Designing a minibinder against isopentenyl-diphosphate Delta-isomerase

The target is isopentenyl-diphosphate Delta-isomerase: MIEEVVLLDVQNQPAGTMDKALVHTEHTPLHLAFSCYIRNERGDILLTRRALSKVAWPGVWTNSVCGHPLPGESLQAAVSRRSQYELGLPVENITSLIGEFQYYATDASGIVENEFCPIFAAFTRQPPAPRGSEVMDFQWVKPEDLLSSVRTTPWAFSPWMVLQLGQITQKNLSLLG

The starting binder is: MIYKLKFSKEELRRGAKRVARFFIEHEGGNIEAFLSYLEFVLKNGDYEFAKAILEFYEEFIKQ

Folding the sequences together gives this model.
Amino acid sequence: MIEEVVLLDVQNQPAGTMDKALVHTEHTPLHLAFSCYIRNERGDILLTRRALSKVAWPGVWTNSVCGHPLPGESLQAAVSRRSQYELGLPVENITSLIGEFQYYATDASGIVENEFCPIFAAFTRQPPAPRGSEVMDFQWVKPEDLLSSVRTTPWAFSPWMVLQLGQITQKNLSLLG
Amino acid sequence: MIYKLKFSKEELRRGAKRVARFFIEHEGGNIEAFLSYLEFVLKNGDYEFAKAILEFYEEFIKQ
């Protein structure tokens, strides 16, 4: 099935769509996404390692789930759908941490990400069952260890997670909701 | 501040068709996963989107 991504205008409103298979190039247009940090009952945060088959940043450790809403789909509904698809995780308490986050980055192979990417926290009661085409590994990490690692060894993680966690820290926000 | 997206009725219906097809193709027609997602959409008050998803889902399972 062909998925679409929502393209955005200069006011970050929907301005058409593009086939997801075509969006990530050296000239990726601004499009809508989300990032989510999922916690469990222990208060640990789920980190995932992107599958080697991913076009952008293959094999890189990052937040719990990112994704692209479909036209007409709310960001929260997209979080729910992608958490289930990529990780087998039903999630609750989907909460906006940062409503306006945008970034532009180029990976080692020259692929560009160019996203308006609101950031969410969510909660799950179940262990992950990762879909191997999306996620090749995962770990539950204490929030303080995650923040310390990103601060001291930022190059080991996706650039968007480094930027996102930097802003979350600067704003005194909690990943635990 | 909560970011609010504005979609036309045509965009909403096209997205709803994609959501319905997504659940047929990627979740293997798993009714529990589909119903869980639909419940979430309804709880968010996205009634027009939910209705469209159901319409397309029914079309696809009849094929």

However plausible they look, all the structures and binding effects here are computed, not measured.

Step 1. How does A16K/F23E/E27G affect complex formation, with the starting binder as the reference? Result: complex formation is predicted to be strongly disfavoured, with no reliable pose. In the reference, binder A16 grazes target P71, F23 rests on target R81, and E27 forms a salt bridge with target R131. Losing both an aromatic contact and a charge pair may be costly, but the edits cannot be judged separately.

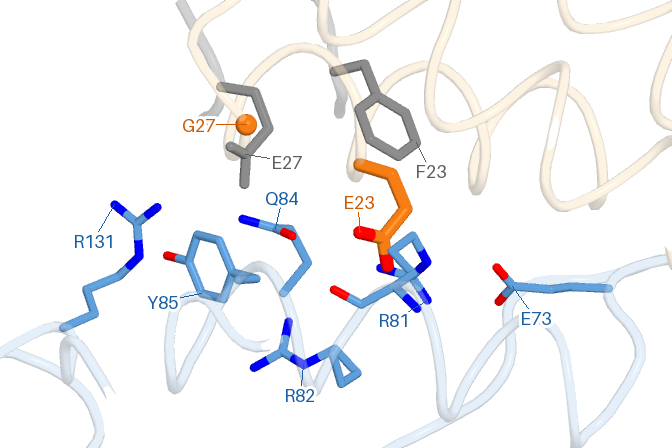
F23E/E27G laid onto the reference pose near target R81 and R131, with old side chains gray, new ones orange and target residues blue. Only one of the repeated predictions is pictured each time, with dashes for its possible hydrogen bonds; the text goes by what most predictions agree on, which may be fewer bonds.

Step 2. Does E11S/F23I/F49A leave binding intact? Result: no, predicted binding is severely impaired, and the binder has no dependable placement. Binder E11 only brushes the target, whereas F23 lies against target R81 and F49, in helix 3, covers target G72 and E73. Removing two rings probably strips away useful packing surface.

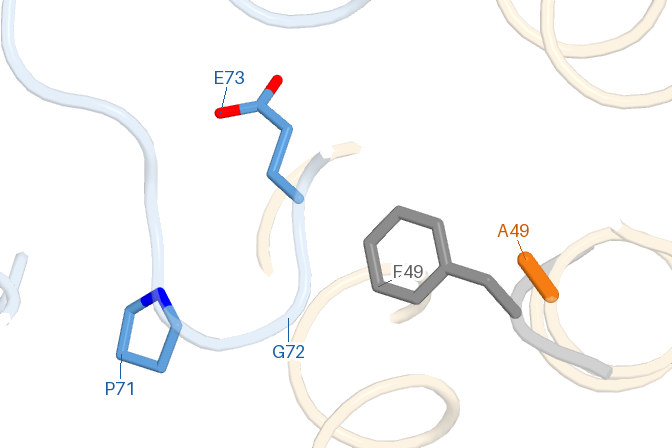
F49A beside target P71, G72 and E73.

Step 3. Does F7I/R14M/R18K weaken the interaction? Result: yes, it is predicted to weaken greatly, leaving no trustworthy pose. The binder's loop residue F7 sits against target V6, P14, P71 and G72, while R14 and R18 in helix 1 both form salt bridges with target E4. Lysine keeps one positive charge, but the ring and both arginines' broad hydrogen-bonding tips are gone, and any of these losses could matter.

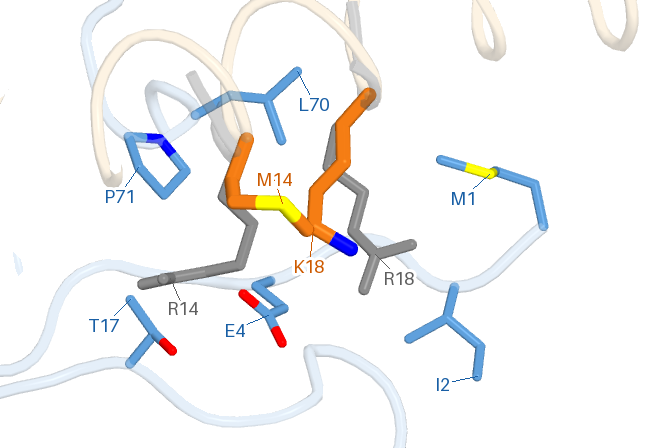
R14M/R18K near target E4 and L70.

Step 4. Assume K6R is introduced. Is binding predicted to drop? Result: no, it is predicted to stay about level. Binder K6 skims target Q13 and P14, and R6 makes a backbone hydrogen bond to Q13, a bond that needs no particular side chain. The reference is unchanged.

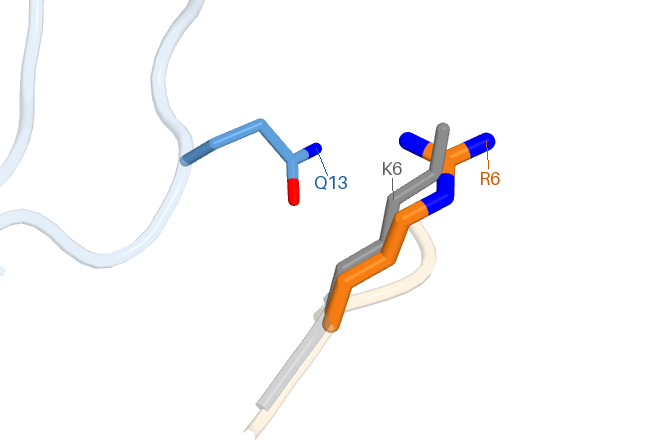
K6R beside target Q13.

Step 5. What does F22H do to complex formation? Result: complex formation is predicted to be strongly favoured. In helix 1, binder F22 contacts target M1, R81 and Y85, and H22 keeps only the last two. Elsewhere, binder R14 adds packing against target E4, F40 shifts from target Q76 to S80, and L5 and E25 lose packing contacts. A smaller, more polar ring may suit the charged and hydroxyl-bearing neighbours better, though no new hydrogen bond shows this. This design becomes the reference.

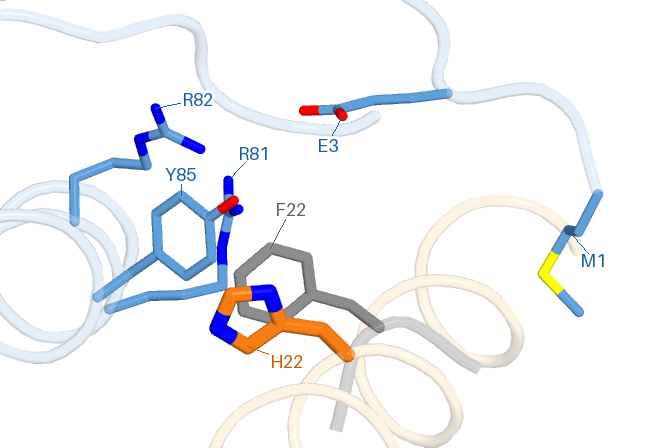
F22H among target M1, R81 and Y85.

Step 6. Does binding survive M1E/E11Y/S36T intact? Result: no, predicted binding is impaired. Binder residue 1 loses its faint touch on target S96, and T36 just reaches target S80. Binder Y11 settles against target P71, while F7 loses P71 and V6. The tyrosine may be competing with F7 for the same surface.

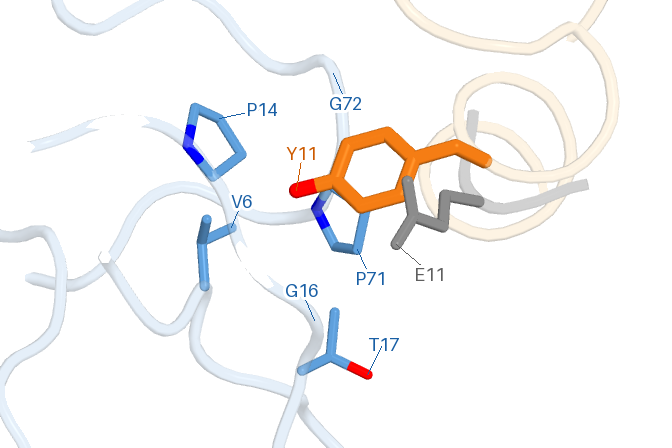
E11Y near target V6, P14 and P71.

Step 7. Does R21A weaken the interaction? Result: no, the predicted interaction is essentially unaffected. Alanine contacts target M1 just as the binder's arginine does, suggesting that neither length nor charge is needed at this helix 1 position. The reference keeps R21.

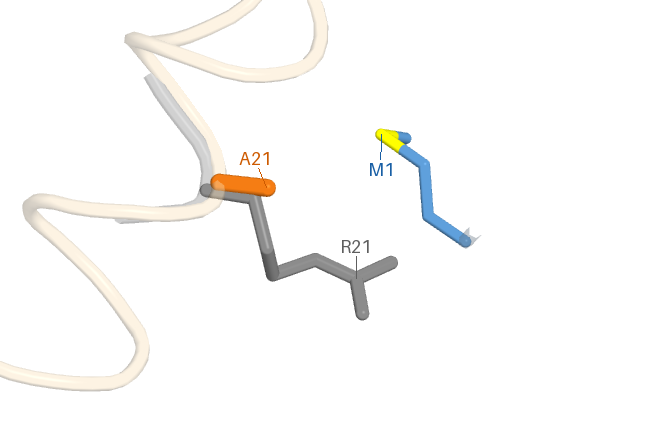
R21A beside target M1.

Step 8. Suppose F7Y is made. Is binding predicted to drop? Result: yes, it is predicted to drop. Binder Y7 meets the same target residues as F7, namely V6, P14, P71 and G72. A hydroxyl has little obvious to offer this largely nonpolar patch, but the contacts do not explain the decline.

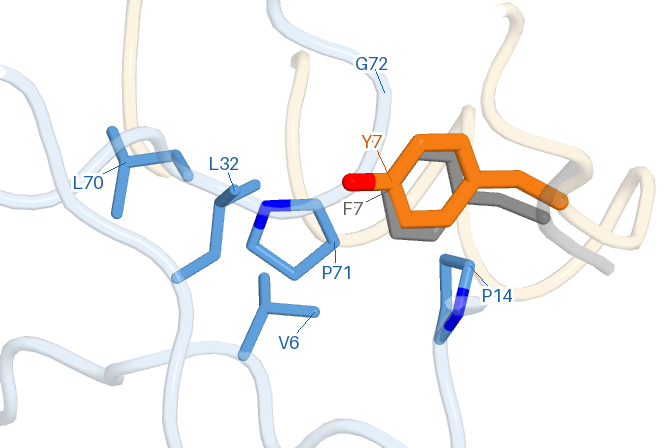
F7Y among target V6, P14, P71 and G72.

Step 9. How does complex formation respond to K17E? Result: complex formation is predicted to be disfavoured. Binder K17 leans on target M1, while E17 finds no lasting partner. Glutamate is shorter, and it may also make helix 1 less attractive to acidic target E4.

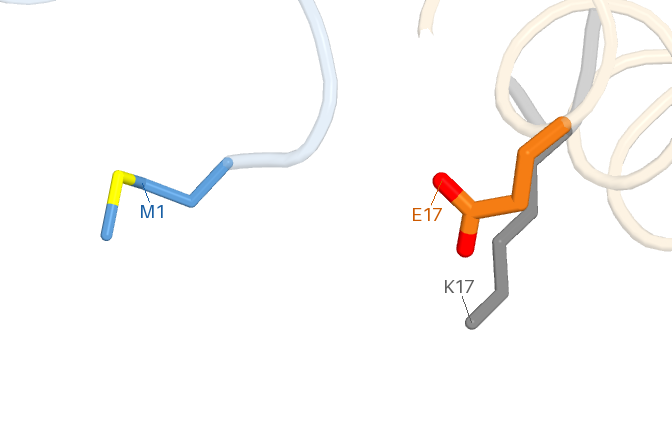
K17E near target M1.

Step 10. Does M1E/Y3P/F40V leave binding intact? Result: yes, and predicted binding improves. Binder residue 1 moves its light touch from target S96 to E100. Binder P3 keeps the tyrosine's contact with target F116 and adds E100, while I2 gains target S96 and F120, and L5 regains target L32. In helix 2, binder V40 retains target I94 and trades S80 for Q76 and A77. Proline may steady the N-terminal loop and valine may fit more snugly, but no edit can be credited alone. All three join F22H in the new reference.

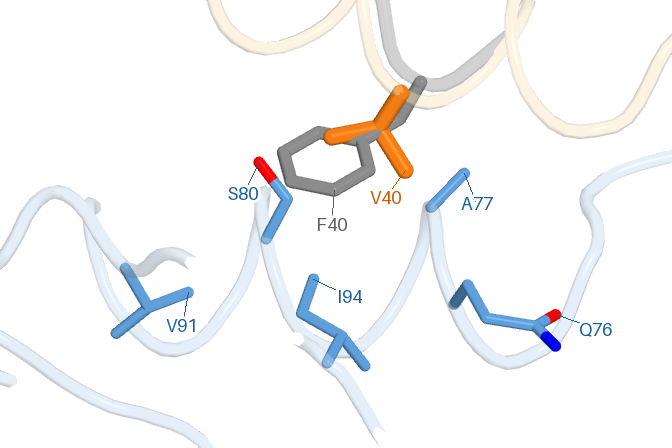
F40V among target Q76, A77, S80 and I94.

Step 11. Does G15F/R18L/E27W weaken the interaction? Result: yes, the predicted loss is large, and no convincing pose remains. Binder R18 pairs with target E4 and hydrogen bonds to the backbone of target I2, and leucine's side chain can do neither. A ring replacing binder G15 may crowd target L70 and P71, and tryptophan adds bulk where binder E27 meets target Q84.

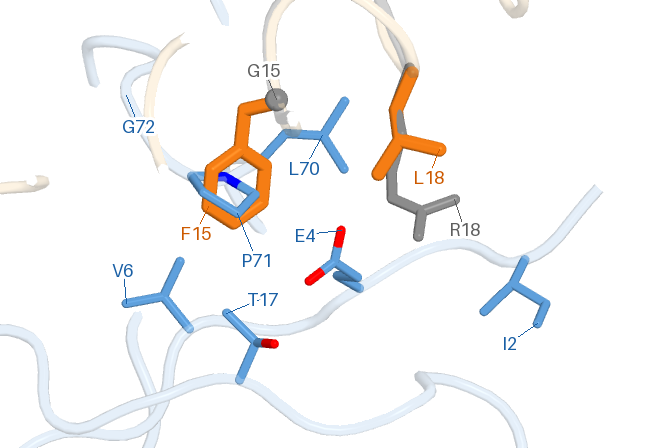
G15F/R18L laid onto the reference pose near target I2, E4, L70 and P71.

Step 12. If A33K is introduced, is binding predicted to drop? Result: no, it is predicted to stay roughly level. Like alanine, K33 in the binder's helix 2 rests against target Q84, and it adds a backbone hydrogen bond there. An extra bond need not bring a net gain, and the reference keeps A33.

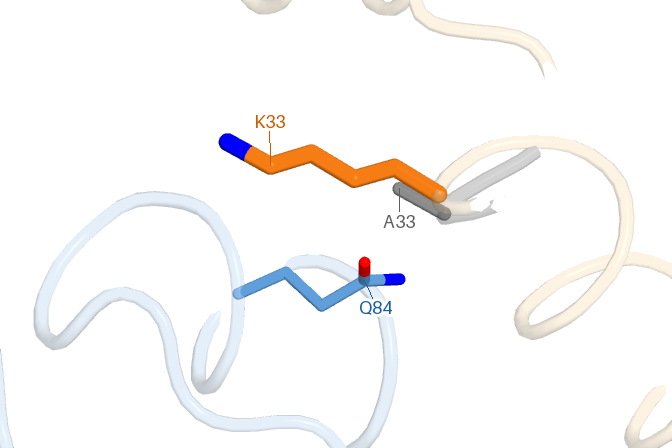
A33K beside target Q84.

Step 13. What effect does E11A/F23S/D46E have on complex formation? Result: complex formation is predicted to be disfavoured. Binder A11, like E11, only skims the target. Binder E46 reaches further than aspartate and hydrogen bonds to target S74, but S23 loses the ring's contact with target R81, and Y37 stops packing against target E73. The lost packing plausibly outweighs the new bond.

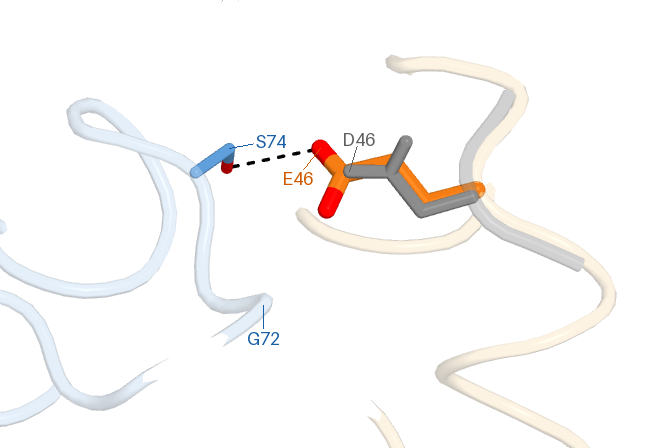
D46E near target G72 and S74.

Step 14. Is binding left intact by E11Y/V19I/E27L? Result: no, predicted binding is badly impaired. Binder Y11 contacts target P71 and hydrogen bonds to the backbone of target G16. Binder I19 presses on target L70, E73 and R81, where valine only grazes the first two, and L27 keeps the contact with target Q84. Binder K4 loses its backbone bond to target Q13. Added bulk may unsettle the fit, but these contacts hardly account for so large a fall.

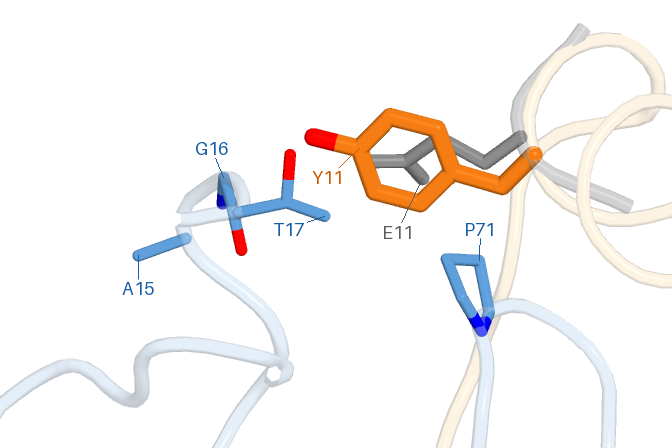
E11Y near target G16 and P71.

Step 15. Does R21M/E25G/H26M weaken the interaction? Result: yes, it is predicted to weaken. Binder M21 only brushes target M1, and G25 loses even the faint touch that glutamate has. Binder M26 keeps target Y85 but gives up the histidine's contact with M1 and its backbone hydrogen bond to target R131. Since position 21 tolerates alanine, the loss of H26 or a helix-loosening glycine seems the likelier cause.

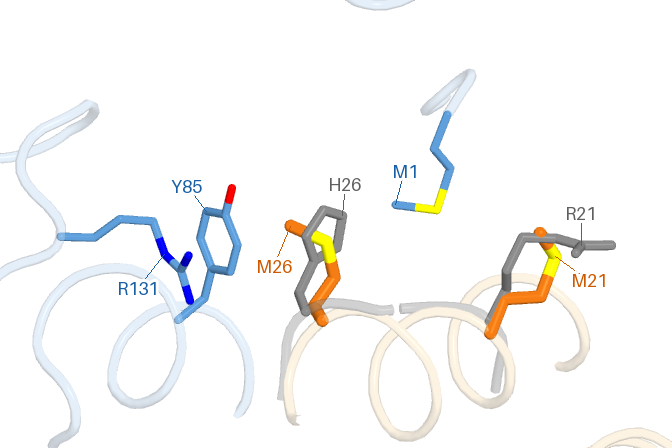
R21M/H26M near target M1, Y85 and R131.

Step 16. Assume F7Y/E25P/V40Y is introduced. Is binding predicted to drop? Result: yes, it is predicted to fall. Binder Y7 keeps the phenylalanine's contacts. Binder Y40 holds target I94 and hydrogen bonds to the backbone of target V91, but swaps Q76 and A77 for S80. Binder P25 no longer touches target M1 and may distort helix 1, where neighbouring H26 loses target Y85.

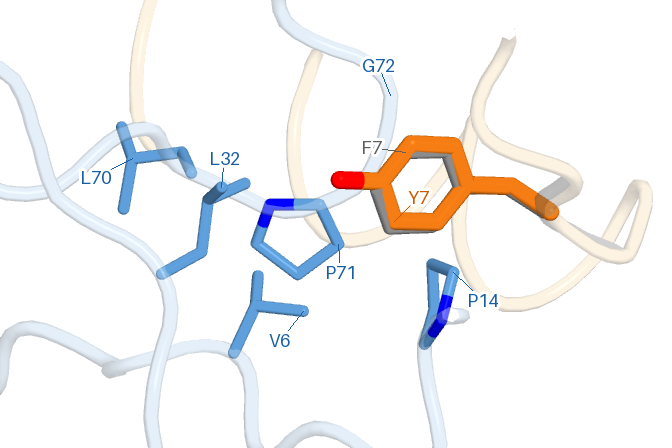
F7Y beside target V6, P14, P71 and G72.

Step 17. How does F7Y alone affect complex formation in the current reference? Result: complex formation is predicted to be about the same. Binder Y7 again covers target V6, P14, P71 and G72. The cost seen in step 8 thus seems to depend on the rest of the binder, and the drop in step 16 probably involves E25P or V40Y. The reference keeps F7.

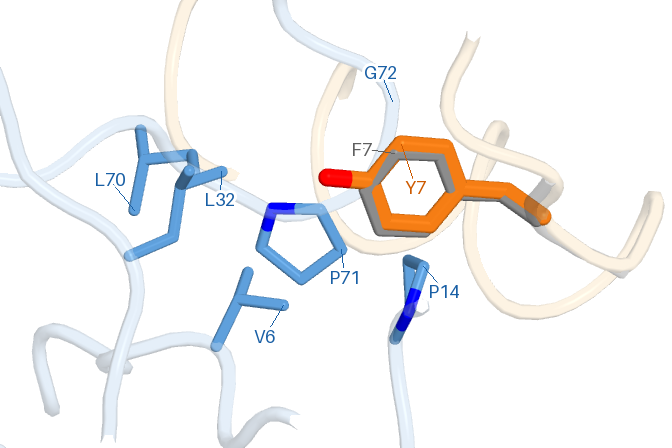
F7Y near target V6, P14, L32, P71 and G72.

The best design carries M1E/Y3P/F22H/F40V, has a confidently modelled interface and is predicted to bind far better than the start: EIPKLKFSKEELRRGAKRVARHFIEHEGGNIEAFLSYLEVVLKNGDYEFAKAILEFYEEFIKQ

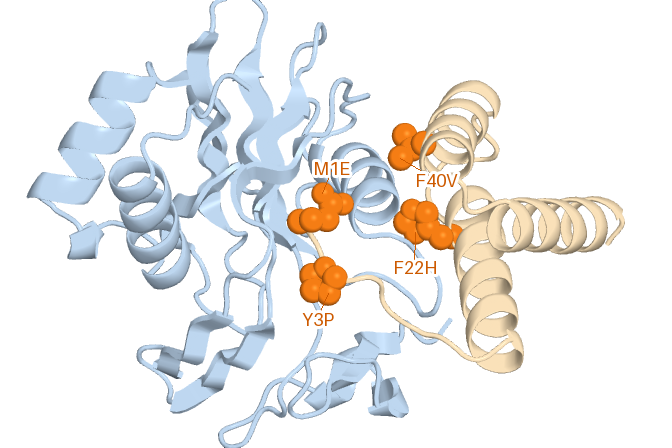
The final complex, with the target pale blue, the binder pale orange and side chains that differ from the start as orange spheres.

Against this target, the predictions favour histidine over phenylalanine at binder position 22, beside target R81 and Y85, the clearest single gain. They also favour keeping positive charge along helix 1, with R14 and R18 facing target E4 and K17 nearby. Rings cover several patches: binder F7 on target V6, P14, P71 and G72, F23 on R81, H26 on Y85, Y37 on E73, A77 and R81, and F49 on G72 and E73. Compact nonpolar side chains are favoured, as a pair introduced alongside M1E, at binder position 3 against target F116 and position 40 against target Q76, A77 and I94. Binder positions 6, 21 and 33 tolerate the edits tried.

The predictions argue against glutamate at binder position 17 and give no reason to prefer tyrosine at 7. Less certainly, because the edits come in groups, they discourage replacing R14, R18, F23, H26 or F49, adding bulk at 11, 15 or 19, and putting glycine or proline at 25.